The target is an Htaa domain-containing protein from Microbacterium: MTALRWGIKKSLHEYVRSAEGSIEVADGARLDGDEVIFPADDGVEGAFTGSVRFLAHGGMMDWRLAAPHLEDGGSIVTIGGRRGARVQFASVEAGEVSLTLDGAILLGNFYAPGTALDPLRVE

The starting binder is a 117-residue nanobody (VHH): QVQLQESGGGLVQAGGSLRLSCAASGSISSSGFMGWYRQAPGKQRELVAVIKNSQTNDADSVKGRFTISRDNAKNTVYLQMDSLRPEDTAVYYCNAFWPPASPKPYWGQGTQVTVSS

Computed backbone of the complex, before any changes:
């Protein structure tokens, strides 16, 4: 069984909870503590389904990350946007996950490009 | 590292006003979240108001009575509390979260507000 286990960023989970916000999963994704478990997209190598949504402050924070894909031999993580458009969300180098410019924009420029994200694991 | 210092708490009669201040030491951009939480005896800490850039969000229980504002030149956030009620009695905590300055939120030590009937 294959799934992507990835928290995105642990401190974001902590912040949303402290702000009395919500972390919502859908489309087969599950929460396990500060990690999101994204199920494999059947028959598509490196593709996963499911989504996570971080909500806080009456909608001042509302970020949805859907269908992560590991591309370019696992060096790029893309995230599904509206109507199926893919965003290059993070880069992976030697197991280190870093937020891209486009990923930072997707997260409302709350984090700078190059910010270290949680490690990810295919299981 | 950012440190937060609250001031302006005290004792006030119902219907009165207080203005809380929270001065931040260190660099926090106006694009970070700053806000106020409160905790009454025997209750969980709850959000009161939050500000990011020019956007604000207030808890329903204080909407129309409390106003959060920010002076970026002084790196200070204010909570203007009008029409105070005894149920507003609590310790008020300043909070800030801006990941470029710190991966974790900062909390102040709190300032007591007591509203007498």
């Amino acid at each position: 069984m294959t799934a992507l286990r990835w928290g995105i960023k642990k401190s974001l989970h902590e912040y949303v909870r402290s702000a009395e916000g919500s972390i919502e999963v859908a489309d087969g994704a599950r929460l396990d503590g500060d990690e999101v478990i994204f199920p494999a997209d059947d028959g598509v190598e490196g593709a996963f389904t499911g989504s996570v949504r971080f909500l806080a402050h009456g909608g001042m924070m509302d970020w949805r990350l859907a269908a992560p894909h590991l591309e370019d031999g696992g060096s790029i993580v893309t995230i599904g946007g509206r109507r199926g458009a893919r965003v290059q969300f993070a880069s992976v180098e030697a197991g280190e996950v870093s937020l891209t410019l486009d990923g930072a924009i997707l997260l409302g420029n709350f984090y700078a490009p190059g910010t270290a994200l949680d490690p990810l694991r295919v299981e | 590292q950012v440190q937060l210092q609250e001031s302006g708490g005290g004792l006030v009669q119902a219907g009165g006003s207080l203005r809380l201040s929270c001065a931040a030491s260190g660099s926090i951009s106006s694009s970070g979240f700053m806000g106020w939480y409160r905790q009454a005896p025997g209750k969980q800490r709850e959000l009161v108001a939050v500000i990011k850039n020019s956007q604000t969000n207030d808890a329903d229980s204080v909407k129309g009575r409390f106003t959060i504002s920010r002076d970026n030149a002084k790196n200070t956030v204010y909570l203007q509390m009008d029409s105070l009620r005894p149920e507003d009695t609590a310790v008020y905590y300043c909070n800030a979260f801006w990941p470029p300055a710190s991966p974790k939120p900062y909390w102040g030590q709190g300032t007591q507000v007591t509203v007498s009937s």

The site on the target combines helical residues (S11, L12, E14, Y15, S18 and A19) with loop residues (E20, H57, G58, M60 and G108 through Y111). Numbering runs sequentially along each chain, without an antibody scheme. Every structure and binding outcome here is computed, and none is measured. Each candidate is built from, and compared with, the best design so far, called the parent sequence.

## Candidate 1: K52Y

Is this binder improved by K52Y in CDR2?

Prediction: It appears not; binding worsens.

The binder's K52 only grazes target M60, yet with tyrosine there the nanobody cannot be placed reliably. So light a contact does not explain the loss. Lysine stays.

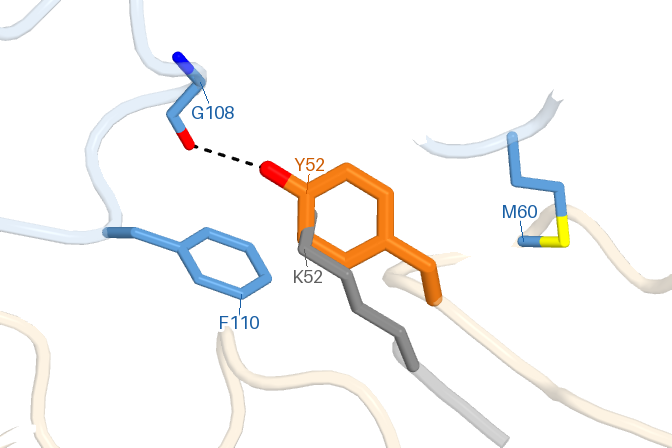
K52Y beside target M60, G108 and F110, with the old side chain gray, the new one orange and target residues blue. Throughout, dashed lines are the polar contacts of just the one model drawn; some don't hold up in repeat predictions, and the text doesn't count them.

## Candidate 2: T56L

True or false: relative to the parent sequence, T56L would favor binding.

Prediction: False; it would disfavor binding.

T56, also in CDR2, sits at the fringe of target M60. Leucine might seem a natural partner for methionine, but the candidate has no dependable binding orientation, for reasons the contacts leave open. It is dropped.

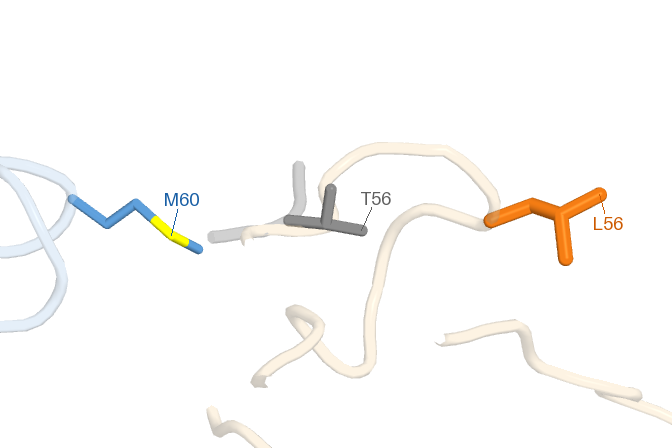
T56L near target M60, with the variant laid onto the earlier design's pose.

## Candidate 3: F33M

Does F33M in CDR1 weaken binding?

Prediction: Yes, it does.

The binder's F33 rests against target Y15, H57, M60, M61 and F110. With methionine the complex becomes uncertain, perhaps because a flexible chain supports this largely hydrophobic patch less well than a ring. The parent sequence stands.

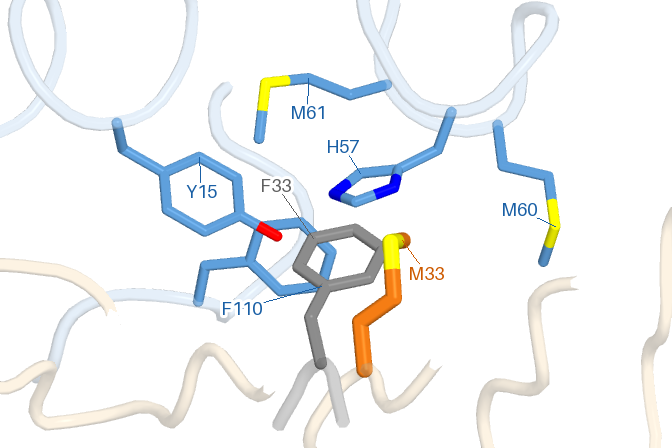
F33M among target Y15, H57, M60, M61 and F110.

## Candidate 4: F97G

Gain, loss or no change from F97G in CDR3?

Prediction: Gain.

F97 lies against target Y15 and F110, whereas glycine only brushes Y15 and H57, and the nanobody shifts. Binder R45 gains a salt bridge to target E20, while binder L47 and V50 settle against target G58 and M60, respectively. In exchange, binder F33 loses its packing with target Y15, binder N57 its packing with target H57, and the L47 backbone its hydrogen bond to target E20.

Removing the ring probably makes room for a better overall fit. This candidate becomes the parent sequence.

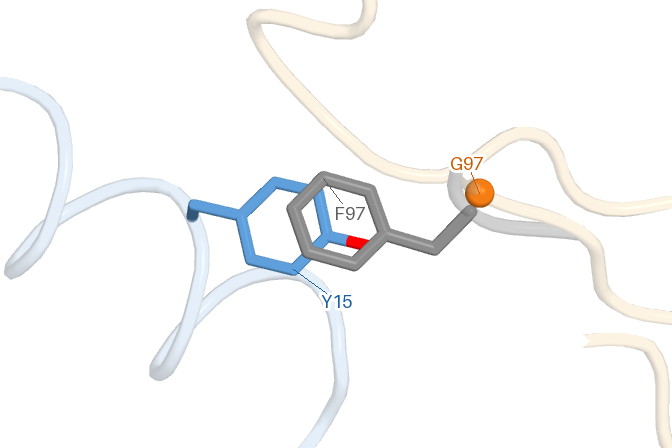
F97G beside target Y15, with the old binder laid onto the new pose.

## Candidate 5: V50F, P99I, P100R and K104R

Would ordering V50F in CDR2, with P99I, P100R and K104R in CDR3, give me a better binder?

Prediction: No, a worse binder.

F50 keeps valine's contact with target M60 but loses H57. P99 nestles against target N109 and F110, while isoleucine only skims F110. Both arginines remain peripheral, like the residues they replace, and binder F33 loses target M61. Thinner packing may be responsible, though no single replacement can be blamed. None is kept.

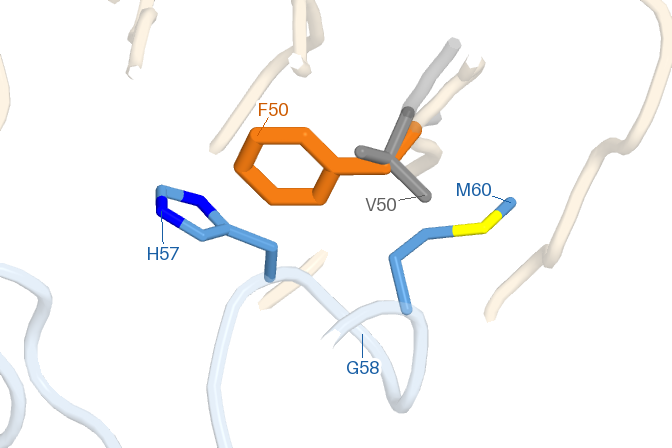
V50F with target H57, G58 and M60.

## Candidate 6: F33L, G97L, W98F and P99D

Is the binder improved by F33L in CDR1 together with G97L, W98F and P99D in CDR3?

Prediction: It appears not; binding worsens sharply.

In the parent sequence, F33 meets target H57, M60, M61 and F110, P99 meets target N109 and F110, and G97 and W98 make only glancing contacts. The candidate yields no trustworthy complex. Restoring bulk at 97 or placing a charge near target F110 could each hurt, but the effects cannot be separated. The set is discarded.

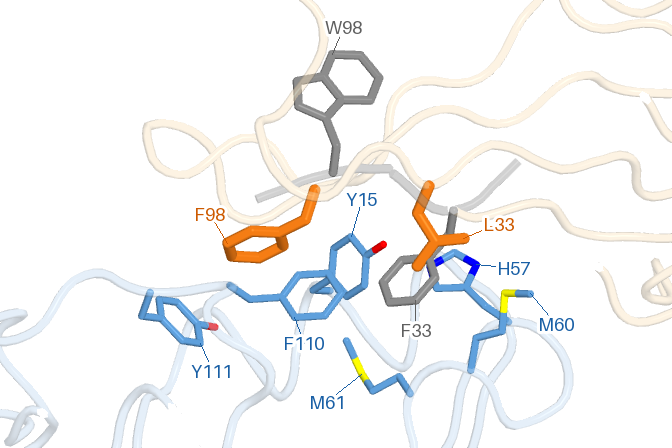
F33L and W98F with target Y15, H57, M60, M61, F110 and Y111.

## Candidate 7: P105T

True or false: P105T in CDR3 would favor binding to the target.

Prediction: True.

Proline leans on target Y15, S18 and A19. Threonine still packs against Y15 and A19, and adds hydrogen bonds from its backbone to S18 and from its hydroxyl to the S18 side chain and the backbone of S18 and A19.

Proline has neither a backbone NH nor a hydroxyl, so threonine seems better suited to this polar helix end. That apparently outweighs losing binder F33's contact with target M61 and binder N95's hydrogen bond to target H57. T105 carries forward.

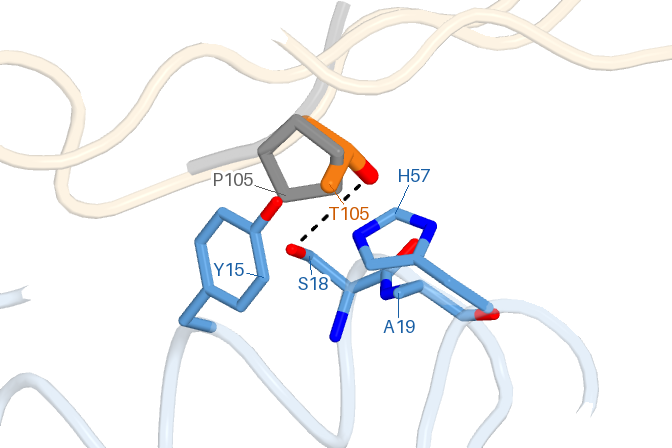
P105T with target Y15, S18, A19 and H57.

## Candidate 8: G32A, F33I, P100I and P103N

Does combining G32A and F33I in CDR1 with P100I and P103N in CDR3 weaken binding?

Prediction: No, it strengthens it.

N103 preserves proline's backbone-to-backbone hydrogen bond with target Y15 and adds packing against S11 and E14, polar neighbors that may suit an amide. I33 covers target H57 and M60 as phenylalanine does.

Position 32 has no lasting contact before or after, I100 gives up proline's faint contacts with target N109 through Y111, and binder P99 loses its packing against F110. The credit belongs to the group, and all four enter the parent sequence.

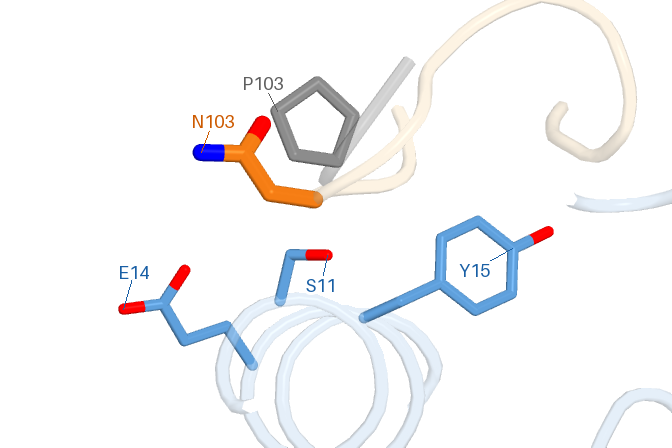
P103N beside target S11, E14 and Y15.

## Candidate 9: K52L

Gain, loss or no change from K52L in CDR2?

Prediction: A large loss.

By now the binder's K52 presses against target M60. With leucine, no convincing bound arrangement emerges. Since tyrosine also fares poorly here, lysine's long, flexible chain or its charge may matter, although no salt bridge is seen. K52 remains.

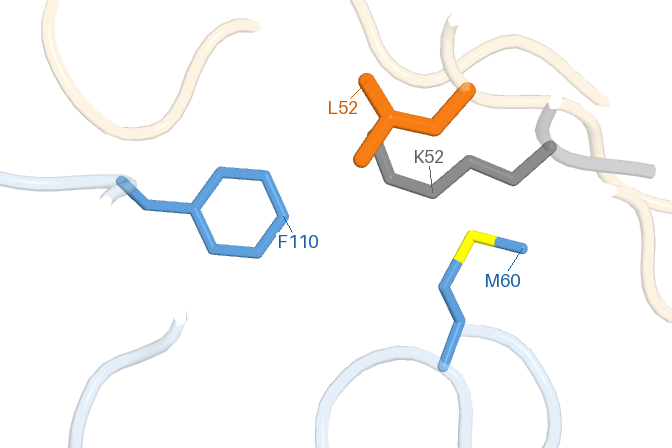
K52L near target M60 and F110.

## Candidate 10: W98T

Would ordering W98T in CDR3 give me a better binder than I have now?

Prediction: No, a far worse binder.

W98 has become central, hydrogen bonding through its backbone to target Y15 and fitting against M61, W63, G108 and F110. Threonine manages only a light touch on Y15, and is probably too small to span the surface that the indole ring covers. Tryptophan stays.

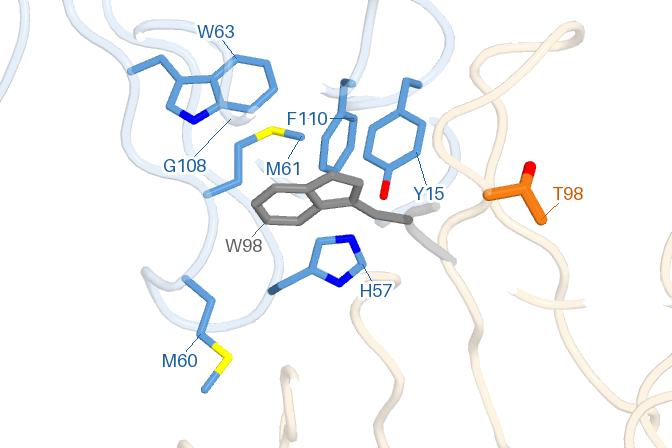
W98T amid target residues including Y15, M61, W63, G108 and F110.

## Candidate 11: S102R

Is this binder improved by S102R in CDR3?

Prediction: It appears so.

Serine hardly reaches target S11, Y15 and F110. Arginine lies along target F110 and Y111 and hydrogen bonds to the F110 backbone, a plausible fit for a long side chain ending in a flat group of hydrogen bond donors. Binder W98 also gains packing against target Y15, while binder L47 loses it against G58. R102 joins the parent sequence.

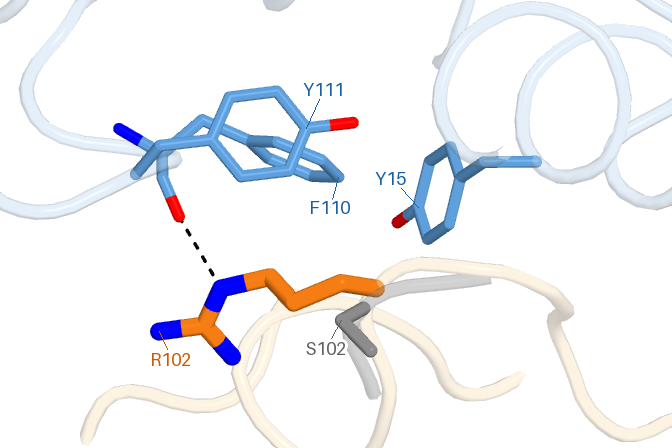
S102R with target Y15, F110 and Y111.

## Candidate 12: T105V

True or false: relative to the parent sequence, T105V would favor binding.

Prediction: False; it would disfavor binding.

This CDR3 replacement swaps a hydroxyl for a methyl at nearly the same size. Valine sits against target Y15, S18 and A19, and its backbone still bonds to S18, but threonine's side-chain hydrogen bonds to S18 disappear. Elsewhere, binder K52 gains target M60 and binder N103 loses target S11. The comparison suggests that the hydroxyl matters, and T105 is retained.

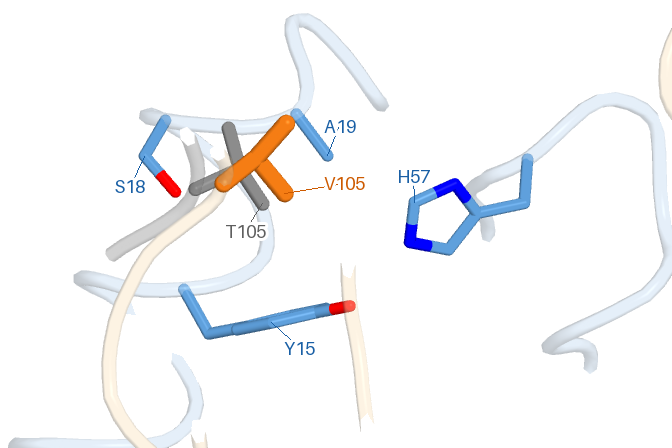
T105V with target Y15, S18, A19 and H57.

## Candidate 13: I33V, Q55I, W98T and N103G

Do I33V, Q55I, W98T and N103G, spread across the three CDRs, weaken binding?

Prediction: Yes, severely.

V33 still meets target H57, but I55 loosens glutamine's contact with M60. T98 surrenders tryptophan's hold on target Y15, G108 and F110, and G103 trades packing against target S11 for a backbone hydrogen bond with Y15. Binder R102 also lets go of target F110.

New packing by binder L47, K52 and T105 does not compensate. W98T, damaging alone in an earlier parent sequence, is a likely contributor. Nothing carries forward.

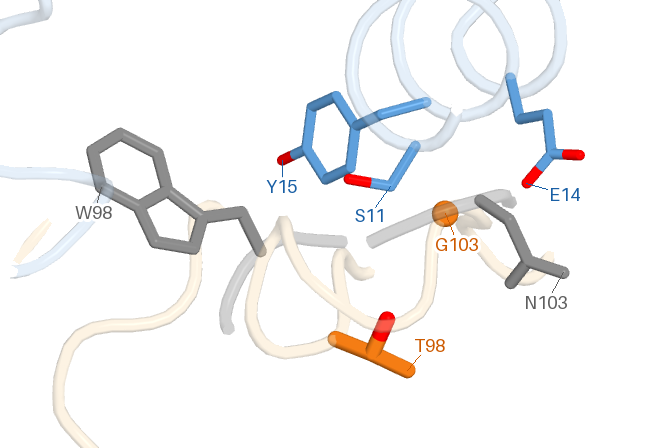
W98T and N103G with target S11, E14 and Y15, the old binder laid onto the new pose.

## Candidate 14: R102G

Gain, loss or no change from R102G in CDR3?

Prediction: A large loss.

Glycine makes no sustained contact, so the packing against target F110 and Y111 goes, along with the hydrogen bond to the F110 backbone. Binder K52 and W98 pick up target M60 and W63, respectively, but these seem a poor substitute for arginine's reach. R102 stays.

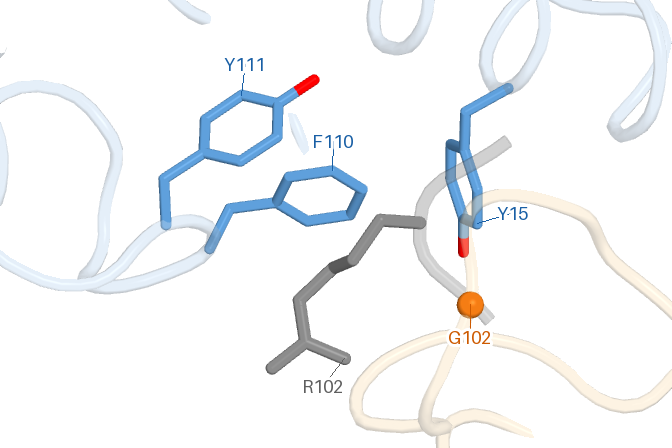
R102G beside target Y15, F110 and Y111.

## Candidate 15: I33F, A101F, R102Y and T105F

Would ordering I33F in CDR1, with A101F, R102Y and T105F in CDR3, give me a better binder?

Prediction: No, a much worse one.

In the parent sequence, I33 contacts target H57, A101 grazes Y15, and R102 and T105 hydrogen bond to target F110 and S18, respectively. With four new rings, the binder's placement is unresolved. Crowding and lost hydrogen bonds are plausible causes, though neither is isolated. The candidate is set aside.

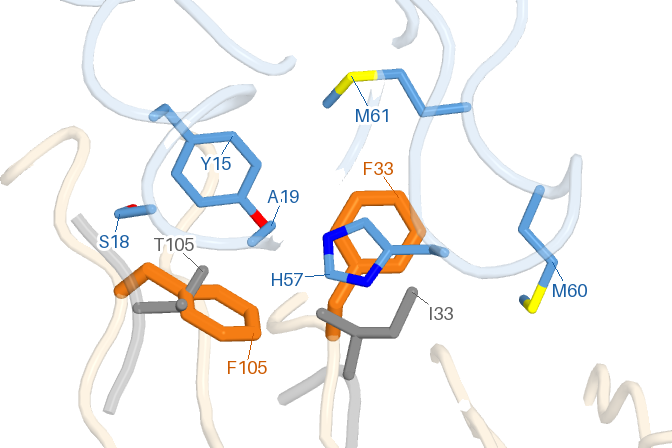
T105F and I33F with target Y15, S18, A19, H57, M60 and M61.

## Candidate 16: K104R

Is the binder improved by K104R in CDR3?

Prediction: It appears not; binding worsens.

Both side chains are positive and only skim target Y15 and S18, so the local contacts do not explain the result. The effect may be indirect, as binder N103 loses target S11 while binder K52 gains target M60. Lysine is kept.

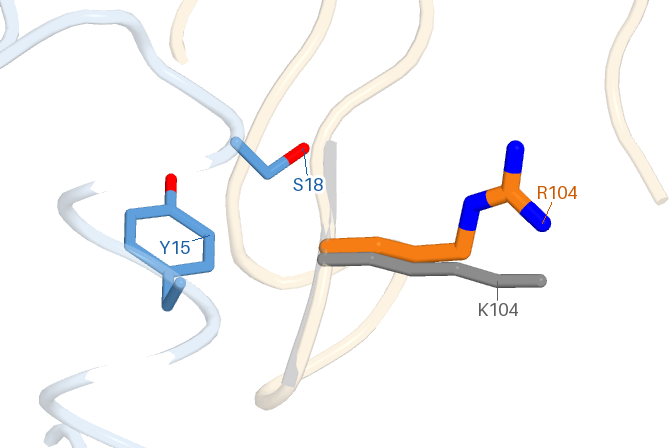
K104R near target Y15 and S18.

## Candidate 17: N103G

True or false: N103G alone would favor binding.

Prediction: False; it would strongly disfavor binding.

Glycine forms a backbone hydrogen bond with target Y15 but loses asparagine's packing against S11. The change spreads along CDR3: W98 stops packing against target Y15, and R102 loses both its packing and its hydrogen bond with target F110. Glycine's flexibility may leave these neighbors less well positioned. N103 remains.

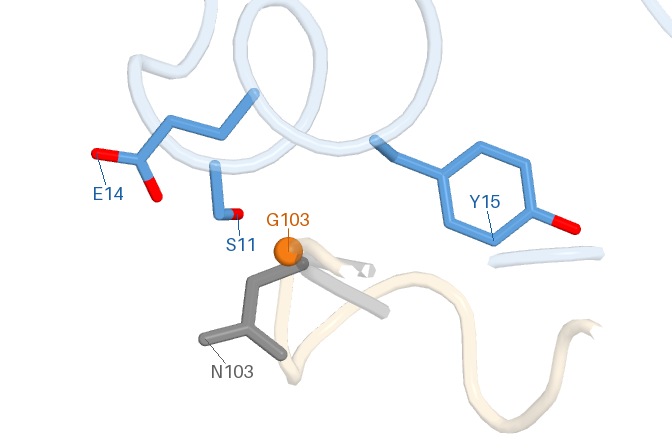
N103G with target S11, E14 and Y15.

## What the predictions favor

The best design overall is candidate 11: QVQLQESGGGLVQAGGSLRLSCAASGSISSSAIMGWYRQAPGKQRELVAVIKNSQTNDADSVKGRFTISRDNAKNTVYLQMDSLRPEDTAVYYCNAGWPIARNKTYWGQGTQVTVSS

It carries G32A, F33I, F97G, P100I, S102R, P103N and P105T. It is predicted to bind far better than the starting nanobody, and its interface is modelled with confidence.

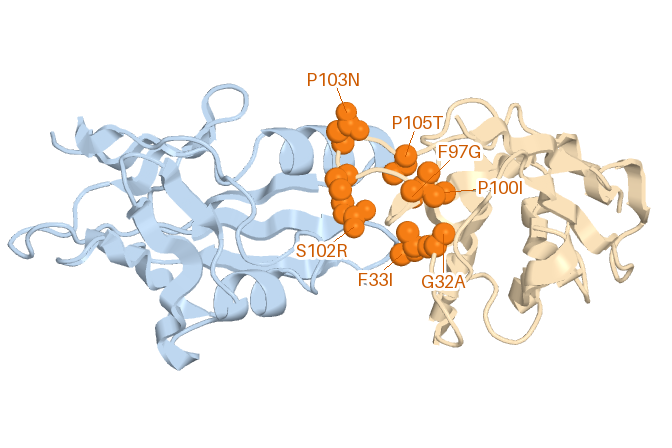
The final complex, with the target pale blue, the binder pale orange and side chains that differ from the start as orange spheres.

The predictions favor a CDR3 that bridges the target's helix and its F110 loop. That means a broad tryptophan at 98 against target Y15, G108 and F110, a long arginine at 102 against target F110 and Y111, and a threonine hydroxyl at 105 for target S18. Glycine at 97 appears to make room for this fit, and asparagine at 103, beside target S11, appears to support it.

Around that core, binder I33, V50 and Q55 cover the target's H57 and M60 patch, and binder N57 hydrogen bonds to the target's G58 backbone. From the framework, R45 pairs with target E20, while W107 rests against target A19 and E20 and bonds to the S18 backbone.

The predictions argue against restoring bulk at 97, shrinking W98, putting glycine at 102 or 103, or removing the hydroxyl at 105. They also favor keeping K52, T56 and K104 over the replacements tried, even where those residues seem to contribute little direct contact.